# Redesigning a minibinder against a ureidoglycine aminohydrolase cupin domain

The target was an (S)-ureidoglycine aminohydrolase cupin domain-containing protein from Mesangiospermae.

Target sequence: MSSSIGSLRFSPSFPLGPRITSRPSPKPLRVYARSDRPLEEIYNVRVERGVSRDRLEELGVERWSSWRSGRCRLPWDWHVDQQVYVVSGEVRVVPEGCRTGERFMRFVAGDLVRYPKWFEADLFFDGPYEERYRFRAYGDDDDDSR

Starting binder, a 72-residue minibinder: QVEILDSDNVTREQLVRFLRGRMAEQLEFVRESGSERYRQVVRNQLKRVVAAFPLHSSQESADSIADEVLAQ

Folding the sequences together gives this model.
């Protein structure tokens, strides 16, 4: 969410404007502290929301593996990037560095997510949940095409 | 498909089934290629994921579970 408030993936390529701290407000602890950055940016989890059919066809998502879950908690720690397309339901992703329940990422049906290698988290599903996924081969994790 | 409920309740059988499904393509490649190097890469990955699950018994070592997943 950083560079994009409200889940927009575009960086605010517009300048954020002049320094916000030029205002002498009486010391509010922060104005846009780094702790307010979207977790996706902090943990380099890339997401495309509401992915088009053409994009899915380009990626060949219909040939990816399928997985379904009911309610569960899934520990996550993989040695290569994984791409996941959420077919139905939702997942709450709690990175290892976050306190339980305070902050999490949420992905829902129509989202295409790329979890980077070595990303450690707990993924929570209320179920029913369905996804398509693939592991990236060695060397593919440098490819920026999604 | 295997549901992995609250981590306190994950059984060895559930975990093995989940891992065999999730990594099916990698496991098939291990078998087809005969590559010992790639088998070890997959085995190390399995051990890391298994270690993240709090299983109830000290008999449920990451090595043991990874070997069972690979033995299929």
């Amino acid at each position: 969410m950083s560079s994009s408030i409200g889940s927009l993936r575009f960086s605010p390529s517009f300048p954020l404007g002049p320094r916000i701290t030029s205002r002498p407000s009486p010391k509010p602890l922060r104005v846009y502290a780094r702790s307010d950055r979207p977790l996706e940016e902090i943990y380099n989890v890339r997401v495309e929301r509401g992915v088009s059919r053409d994009r899915l066809e380009e990626l060949g998502v219909e040939r990816w593996s399928s997985w379904r879950s009911g309610r569960c908690r899934l520990p996550w720690d993989w040695h290569v990037d994984q791409q996941v397309y959420v077919v139905s339901g939702e997942v709450r992703v709690v990175p290892e560095g976050c306190r339980t329940g305070e902050r999490f990422m949420r992905f829902v049906a129509g989202d295409l997510v790329r979890y980077p290698k070595w990303f450690e988290a707990d993924l929570f599903f209320d179920g029913p949940y369905e996804e398509r996924y693939r592991f990236r081969a060695y060397g593919d994790d440098d490819d920026d095409s999604r | 498909q295997v549901e992995i409920l609250d981590s306190d309740n994950v059984t060895r059988e559930q975990l093995v089934r989940f891992l065999r499904g999730r990594m099916a393509e990698q496991l098939e490649f291990v078998r087809e290629s005969g590559s010992e190097r790639y088998r070890q890469v997959v085995r190390n990955q399995l051990k890391r994921v298994v270690a993240a699950f709090p299983l109830h018994s000290s008999q449920e070592s990451a090595d043991s579970i990874a070997d069972e997943v690979l033995a299929q």

Every structure and binding effect described here was computed, not measured.

## M23I and E25Q

M23I and E25Q, both in the binder's first helix, together left predicted binding about the same. M23 had rested against target W78, whereas I23 only grazed target W76. E25 had no consistent partner, but Q25 lay against target F135 and hydrogen-bonded to its backbone. The binder also shifted, and its R22 lost contact with target Q82 and F135. Gains and losses may have cancelled, and the starting design remained the incumbent.

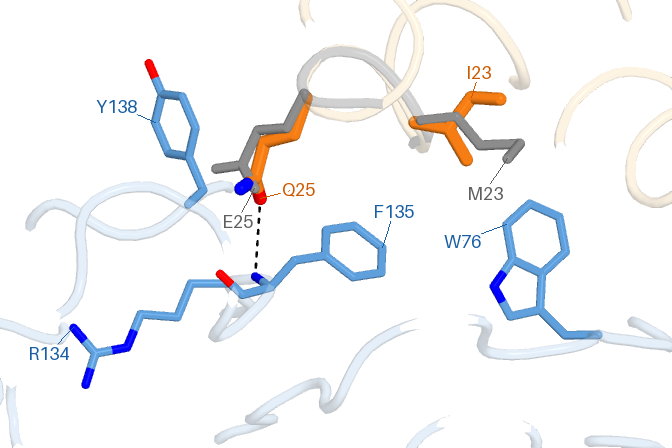
M23I and E25Q near target W76, R134, F135 and Y138, with the old binder laid onto the new pose; old side chains are gray, new ones orange and target residues blue. Each close-up shows one of several predicted models, with close polar atoms joined by dashes; the description keeps to bonds found in a majority of the models.

## L5R and R22M

The variant carrying L5R, in the N-terminal loop, and R22M, in the first helix, was predicted to weaken binding. It could not be placed reliably on the target and was dropped. L5 had merely brushed target R71 and C72. R22, however, had nestled among target W76, W78, Y133 and F135, hydrogen-bonded to Q82 and formed a salt bridge with E131. Methionine can lie against aromatic rings but cannot replace those polar links. That is a plausible cause, though a new arginine beside target R71 may also have hurt.

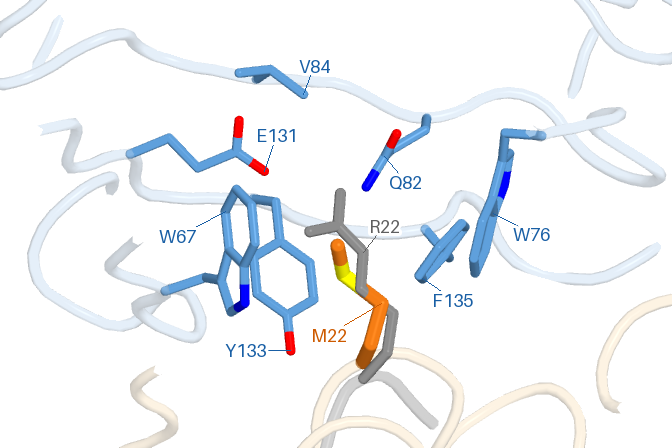
R22M with target W67, W76, Q82, V84, E131, Y133 and F135.

## E3D and L5E

With E3D and L5E in the N-terminal loop, the binder came out ahead in the prediction. E3 had only skimmed target S69 and G70. In the adjusted pose, D3 sat against target W67 and hydrogen-bonded to the backbone of R68, including a backbone-to-backbone link. Binder I4 and S7 gained hydrogen bonds to the backbones of target G70 and R73, respectively.

The loop thus seemed to pair more closely with the target's main chain. E5 made little direct contact, although its charge may have suited nearby target R71. Neither change could be credited alone, and both entered the new incumbent.

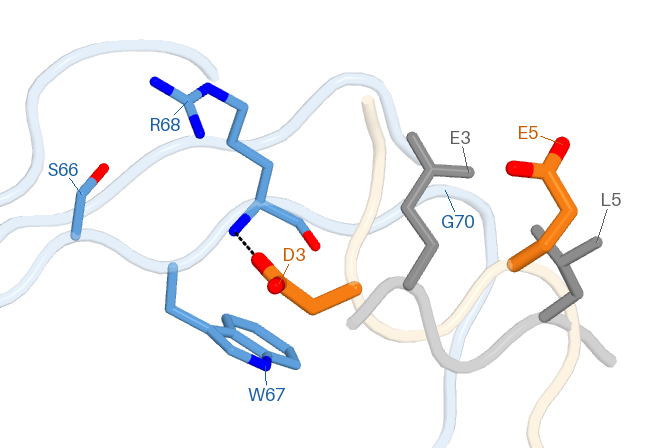
E3D and L5E with target S66, W67, R68 and G70, the old binder laid onto the new pose.

## F29H and A52T

F29H in the first helix and A52T in the second were together predicted to destabilize the complex severely. No dependable binding mode emerged, and the incumbent stood. F29 had lacked a regular target contact, while A52 had fitted against target P75 and hydrogen-bonded through its backbone to R73. A branched threonine might crowd that close approach, but an effect of H29 on the binder's own fold could not be excluded.

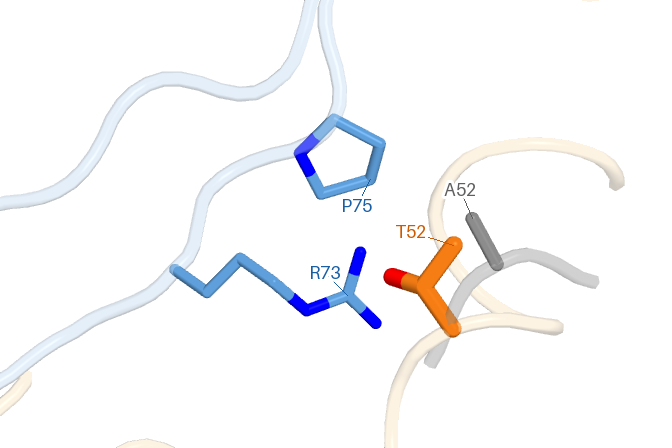
A52T beside target R73 and P75.

## D3G and E5R

Combining D3G and E5R in the N-terminal loop was computed to be highly unfavorable. The variant's position on the target was uncertain, and it was discarded. Glycine removed the side chain at the position that had met target W67, and probably loosened the backbone that paired with R68. E5R reversed a charge near target R71, so repulsion may have added to the penalty.

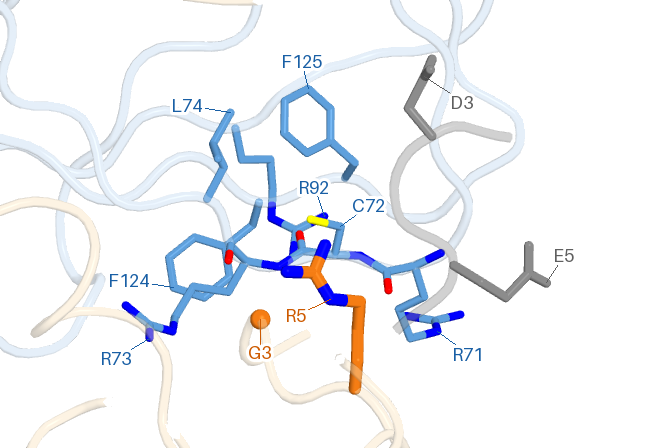
E5R and D3G, with the variant laid onto the earlier pose and target R71, C72, R73, L74, R92, F124 and F125 drawn.

## R48N

R48N, in the second helix, was predicted to weaken binding greatly. R48 had formed a salt bridge with target D77, despite lying near the like charge of target R23. The shorter, neutral N48 offered D77 only a hydrogen bond. The binder moved, and its R22 lost contact with target W76 and F135. This single change suggested that the salt bridge was worth more than relief from the nearby repulsion, and R48 stayed.

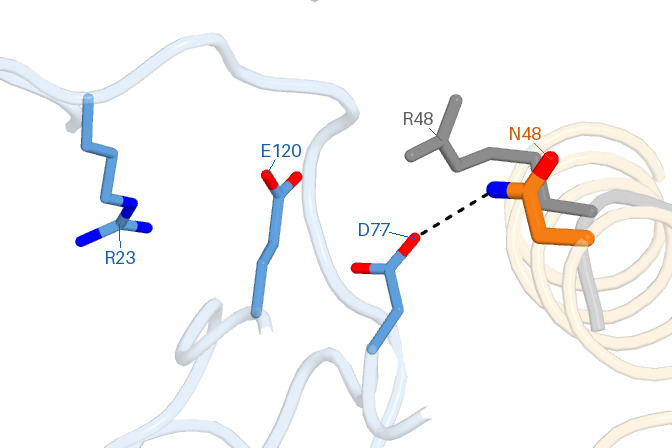
R48N among target R23, D77 and E120.

## D3Y

The loop change D3Y came out behind in the prediction. Tyrosine lay against target R68 and S69, but the contact with W67 and the hydrogen bonds to the R68 backbone disappeared from this position. Binder V2 reached target W67 instead. Added surface apparently did not make up for the lost backbone pairing, so the incumbent kept D3.

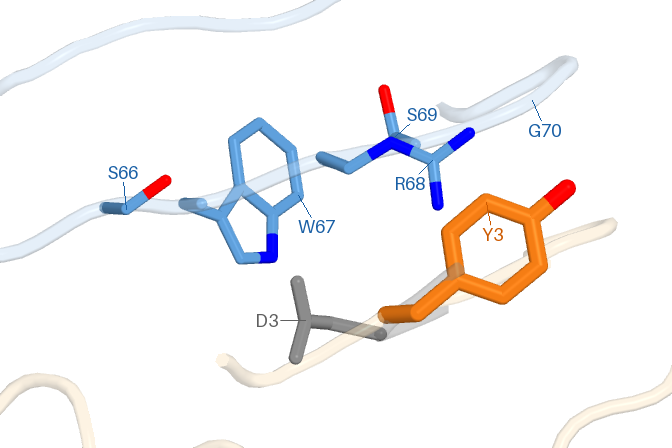
D3Y alongside target S66, W67, R68, S69 and G70.

## F18L and R48Q

Pairing F18L in the first helix with R48Q in the second was predicted to destabilize the complex sharply. No trustworthy arrangement was found, and neither change was kept. F18 had covered target W67 and L74, a hydrophobic patch that the smaller leucine might fill less well. Glutamine, like asparagine before it, could not form a salt bridge with target D77. Either loss could have contributed.

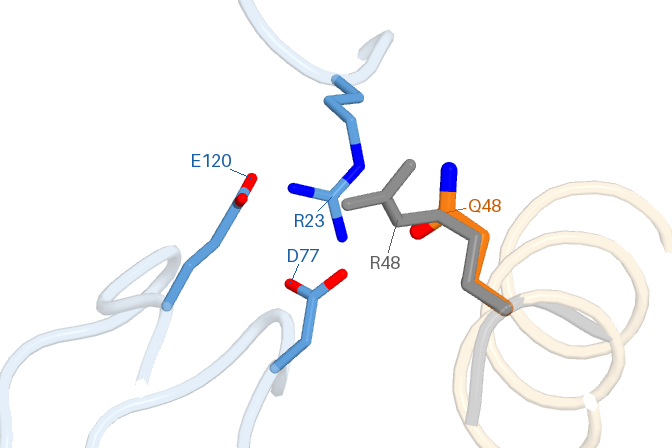
R48Q near target R23, D77 and E120, with the variant laid onto the earlier pose.

## F53A

F53A, just beyond the second helix, was computed to be strongly unfavorable. This change alone left the binder without a well-defined pose, and it was rejected. The F53 ring had rested on target P75, a common pairing because proline presents a compact nonpolar face. Alanine probably left that face uncovered, and may also have removed support from the binder's core.

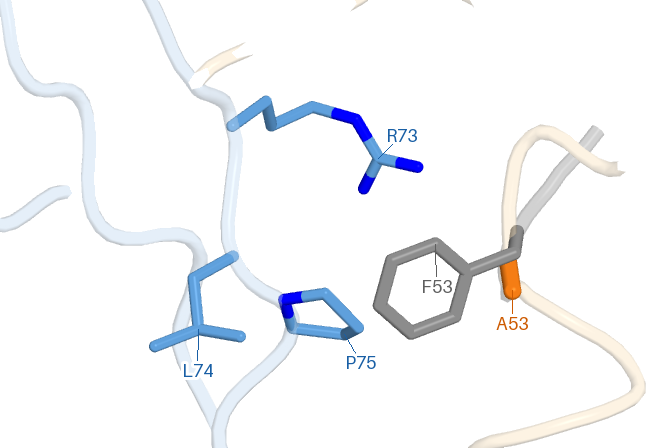
F53A by target R73, L74 and P75, with the variant laid onto the earlier pose.

## G21L and R48L

A variant with G21L in the first helix and R48L in the second came out far behind in the prediction. Its placement was unreliable, and the incumbent was retained. The G21 backbone had hydrogen-bonded to target Y133, a close approach that a leucine side chain might obstruct. L48 could offer target D77 neither a charge nor a side-chain hydrogen bond. The result fitted the earlier losses at position 48, though G21L may have shared the blame.

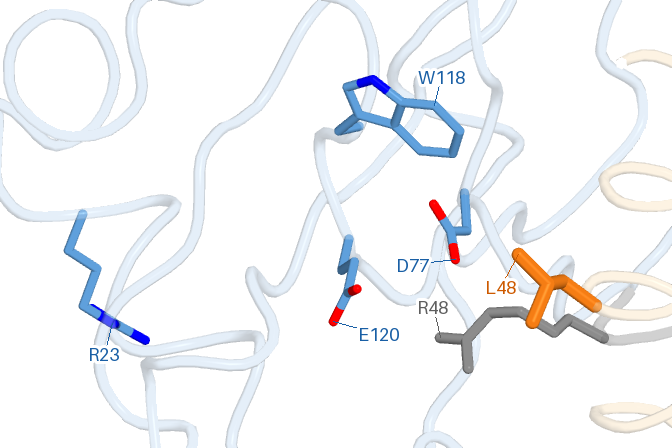
R48L with target R23, D77, W118 and E120.

## L19M and R22Q

Together, the first-helix changes L19M and R22Q were predicted to weaken binding. Q22 still touched target W76 and Y133 but gave up F135, the hydrogen bond to Q82 and the salt bridge with E131. M19 lost the faint contact that L19 had made with target W78. As the binder resettled, its M23 and Q45 also left W78. The pattern again suggested that this site suited a long, positive side chain, and the incumbent kept L19 and R22.

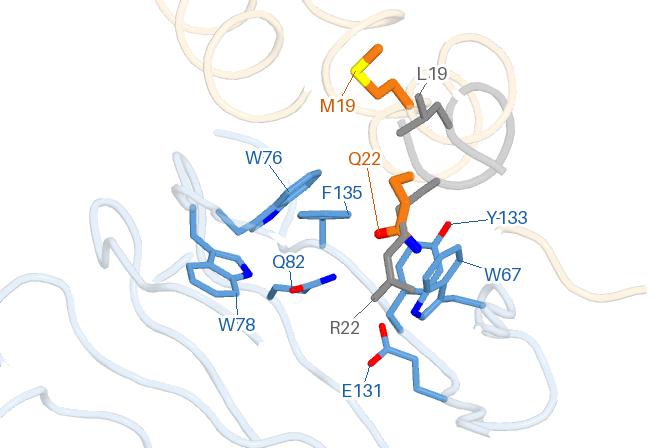
R22Q and L19M amid target W67, W76, W78, Q82, E131, Y133 and F135.

## F18R and Y38W

F18R in the first helix, combined with Y38W in the second, was computed to be very unfavorable. The variant had no convincing pose and was set aside. Arginine put a charge where F18 had met the hydrophobic target residues W67 and L74. Y38 had both touched and hydrogen-bonded to target H79, a fit that the bulkier tryptophan might not reproduce. Their separate effects remained unknown.

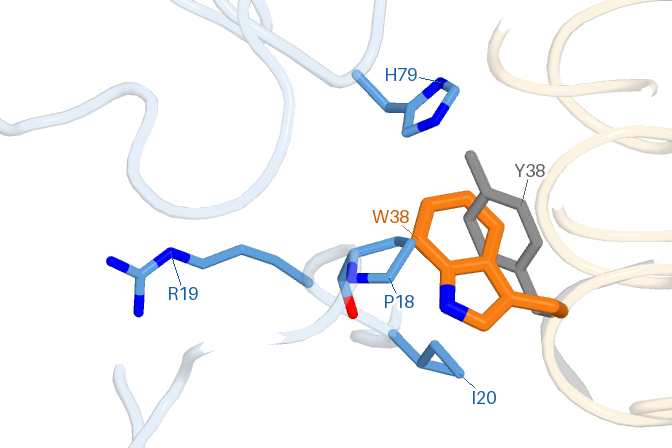
Y38W with target P18, R19, I20 and H79, the variant laid onto the earlier pose.

## V49I

V49I, in the second helix, was predicted to strengthen binding greatly. Isoleucine leaned on target W78 just as valine had, and binder F53 gained a contact with target L74. The contacts changed too little to explain so large a gain. One reasonable inference is that the extra carbon filled space beside the tryptophan and tightened the surrounding hydrophobic cluster. This variant became the incumbent.

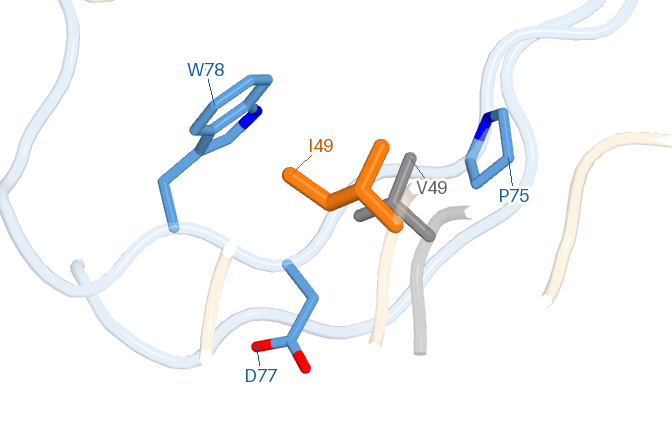
V49I next to target P75, D77 and W78.

## S7W

S7W, in the N-terminal loop, came out well behind in the prediction. Tryptophan spread across target C72, R73 and L74, but the backbone link that S7 had made with R71 vanished. The pose shifted, and binder D3 lost target W67 and its backbone pairing with R68. A new salt bridge between binder D8 and target R73 did not compensate. The large ring probably pushed the loop out of alignment, and S7 was retained.

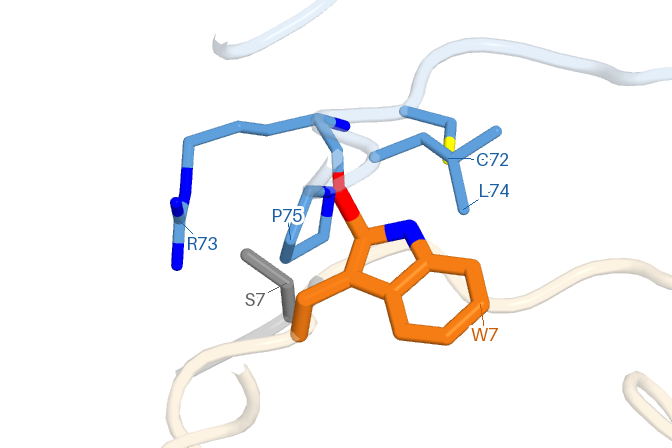
S7W against target C72, R73, L74 and P75, with the old binder laid onto the new pose.

## E25Y

The first-helix change E25Y made no clear difference to predicted binding. E25 had only just reached target R9 and F135, whereas Y25 lay on V80, F135 and A137. Binder Q26 gained hydrogen bonds to target H79, but both it and R22 lost F135, and binder Y38 no longer rested on H79. The tyrosine seemed to trade contacts with its neighbors, and the incumbent was unchanged.

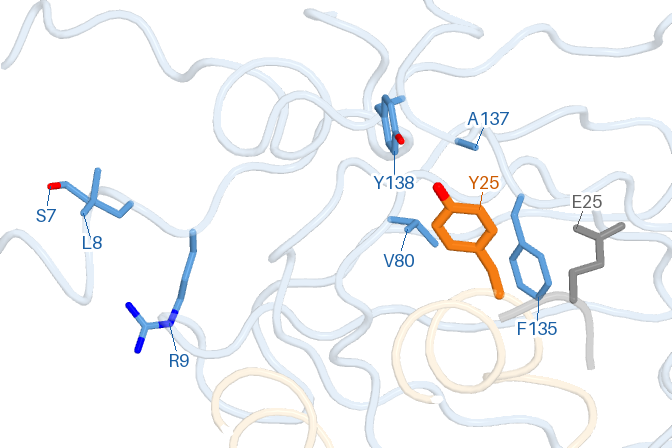
E25Y with target S7, L8, R9, V80, F135, A137 and Y138.

## F18Y and Q45H

F18Y in the first helix and Q45H in the second were jointly predicted to weaken binding substantially, and were not adopted. Y18 preserved the contacts with target W67 and L74. Q45 had touched target D77, W78 and H79 and hydrogen-bonded to the backbones of D77 and H79, but H45 engaged only H79. Binder Y38 and V41 also lost that target histidine. The visible damage pointed toward Q45H, although burying the Y18 hydroxyl may have carried its own cost.

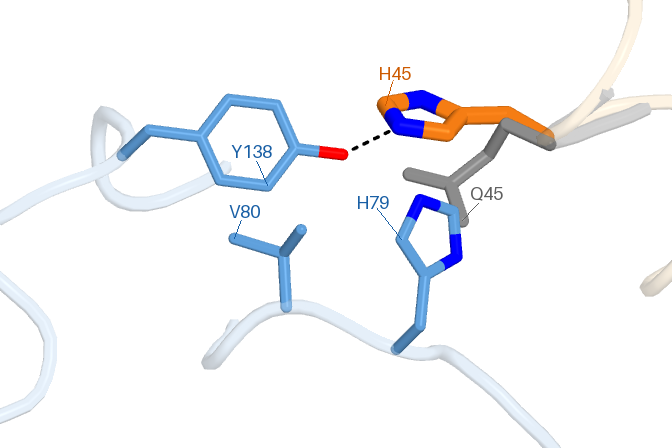
Q45H near target H79, V80 and Y138, with the old binder laid onto the new pose.

## Q26K and F29R

Introducing Q26K and F29R into the first helix was predicted to destabilize the complex markedly. Q26 had lain against target F135, while K26 only grazed D77 and H79. R29 found a new partner in target Y138, but the binder shifted, its R22 losing target W78 and F135 and its I4 losing W67. Disturbing those contacts probably outweighed the additions, and the incumbent stayed.

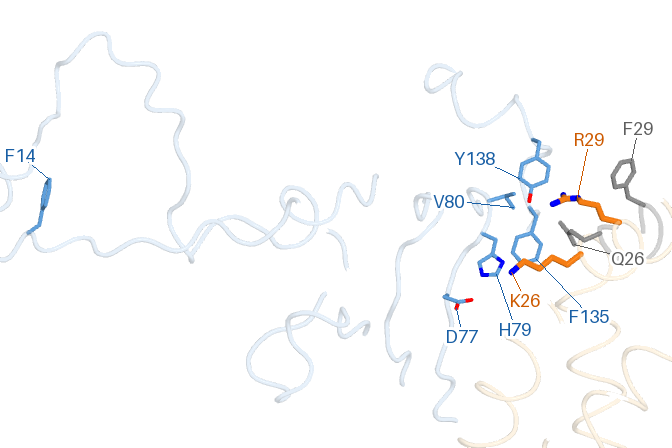
Q26K and F29R with target F14, D77, H79, V80, F135 and Y138.

## I4M and Q40N

I4M in the N-terminal loop and Q40N in the second helix were together computed to be favorable. M4 kept the contact with target W67 and the backbone pairing with R68 and G70, but released C72. The backbone link to target R71 passed from binder E5 and S7 to D6, and binder F18 gained target W78. Flexible methionine may have let the loop settle better. Neither Q40 nor N40 touched the target consistently, but an indirect effect remained possible. Both changes were carried into the incumbent.

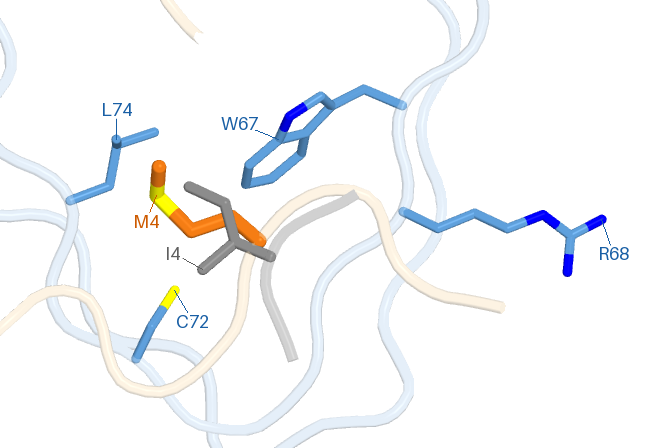
I4M with target W67, R68, C72 and L74.

## E5K and L19I

With E5K in the loop and L19I in the first helix, the variant fell far behind in the prediction. It lacked a reliable pose and was abandoned. E5 had rested on target G70, and lysine, like arginine earlier, brought a positive charge near target R71. L19 had by now come to lie on target W78, where a differently branched isoleucine might fit poorly. Either change could have been responsible.

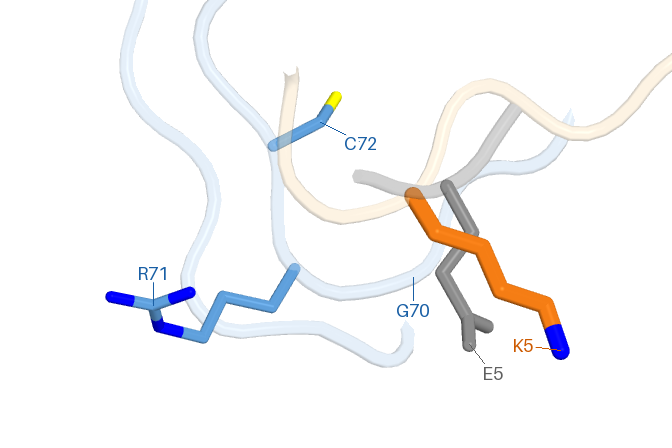
E5K beside target G70, R71 and C72, with the variant laid onto the earlier pose.

## The final design

The best design carried E3D, I4M, L5E, Q40N and V49I. It came out far ahead of the starting binder in the prediction, with a confidently modelled interface.

Final sequence: QVDMEDSDNVTREQLVRFLRGRMAEQLEFVRESGSERYRNVVRNQLKRIVAAFPLHSSQESADSIADEVLAQ

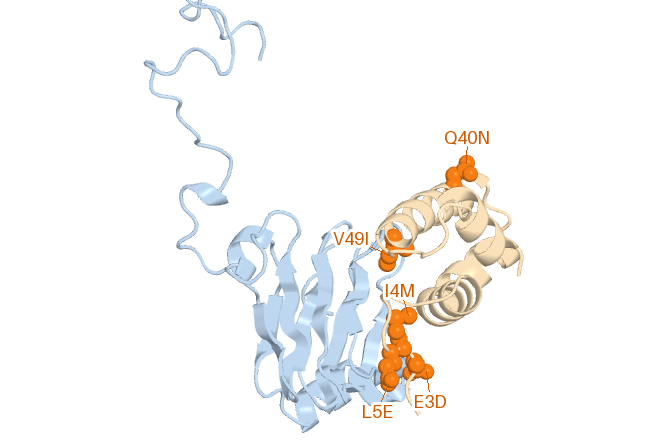
The whole final complex, with the target pale blue, the binder pale orange and the side chains that differ from the start as orange spheres.

## What the target wants from a binder

The predictions favored hydrophobic cover for target W67, L74, P75 and W78, supplied by binder F18, L19, M23, I49, A52 and F53. The clearest single-change evidence was for isoleucine over valine at 49 and phenylalanine over alanine at 53.

They also favored two arginines, binder R22 reaching among the target's aromatic rings to Q82 and E131, and binder R48 pairing with target D77 and E120. Every neutral replacement belonged to a variant predicted to bind less well, although only R48N was tested alone. Binder Q45 and Y38 offered hydrogen bonds around target H79 and appeared worth preserving.

The binder's N-terminal loop did best when its backbone could follow target R68 to R73, with aspartate at 3, methionine at 4, glutamate at 5 and a small serine at 7. The predictions argued against bulky rings at 3 and 7 and, less directly, against positive charge at 5 or larger side chains at 21 and 52. Extra contacts near target F135 brought no predicted gain when existing ones were lost in exchange.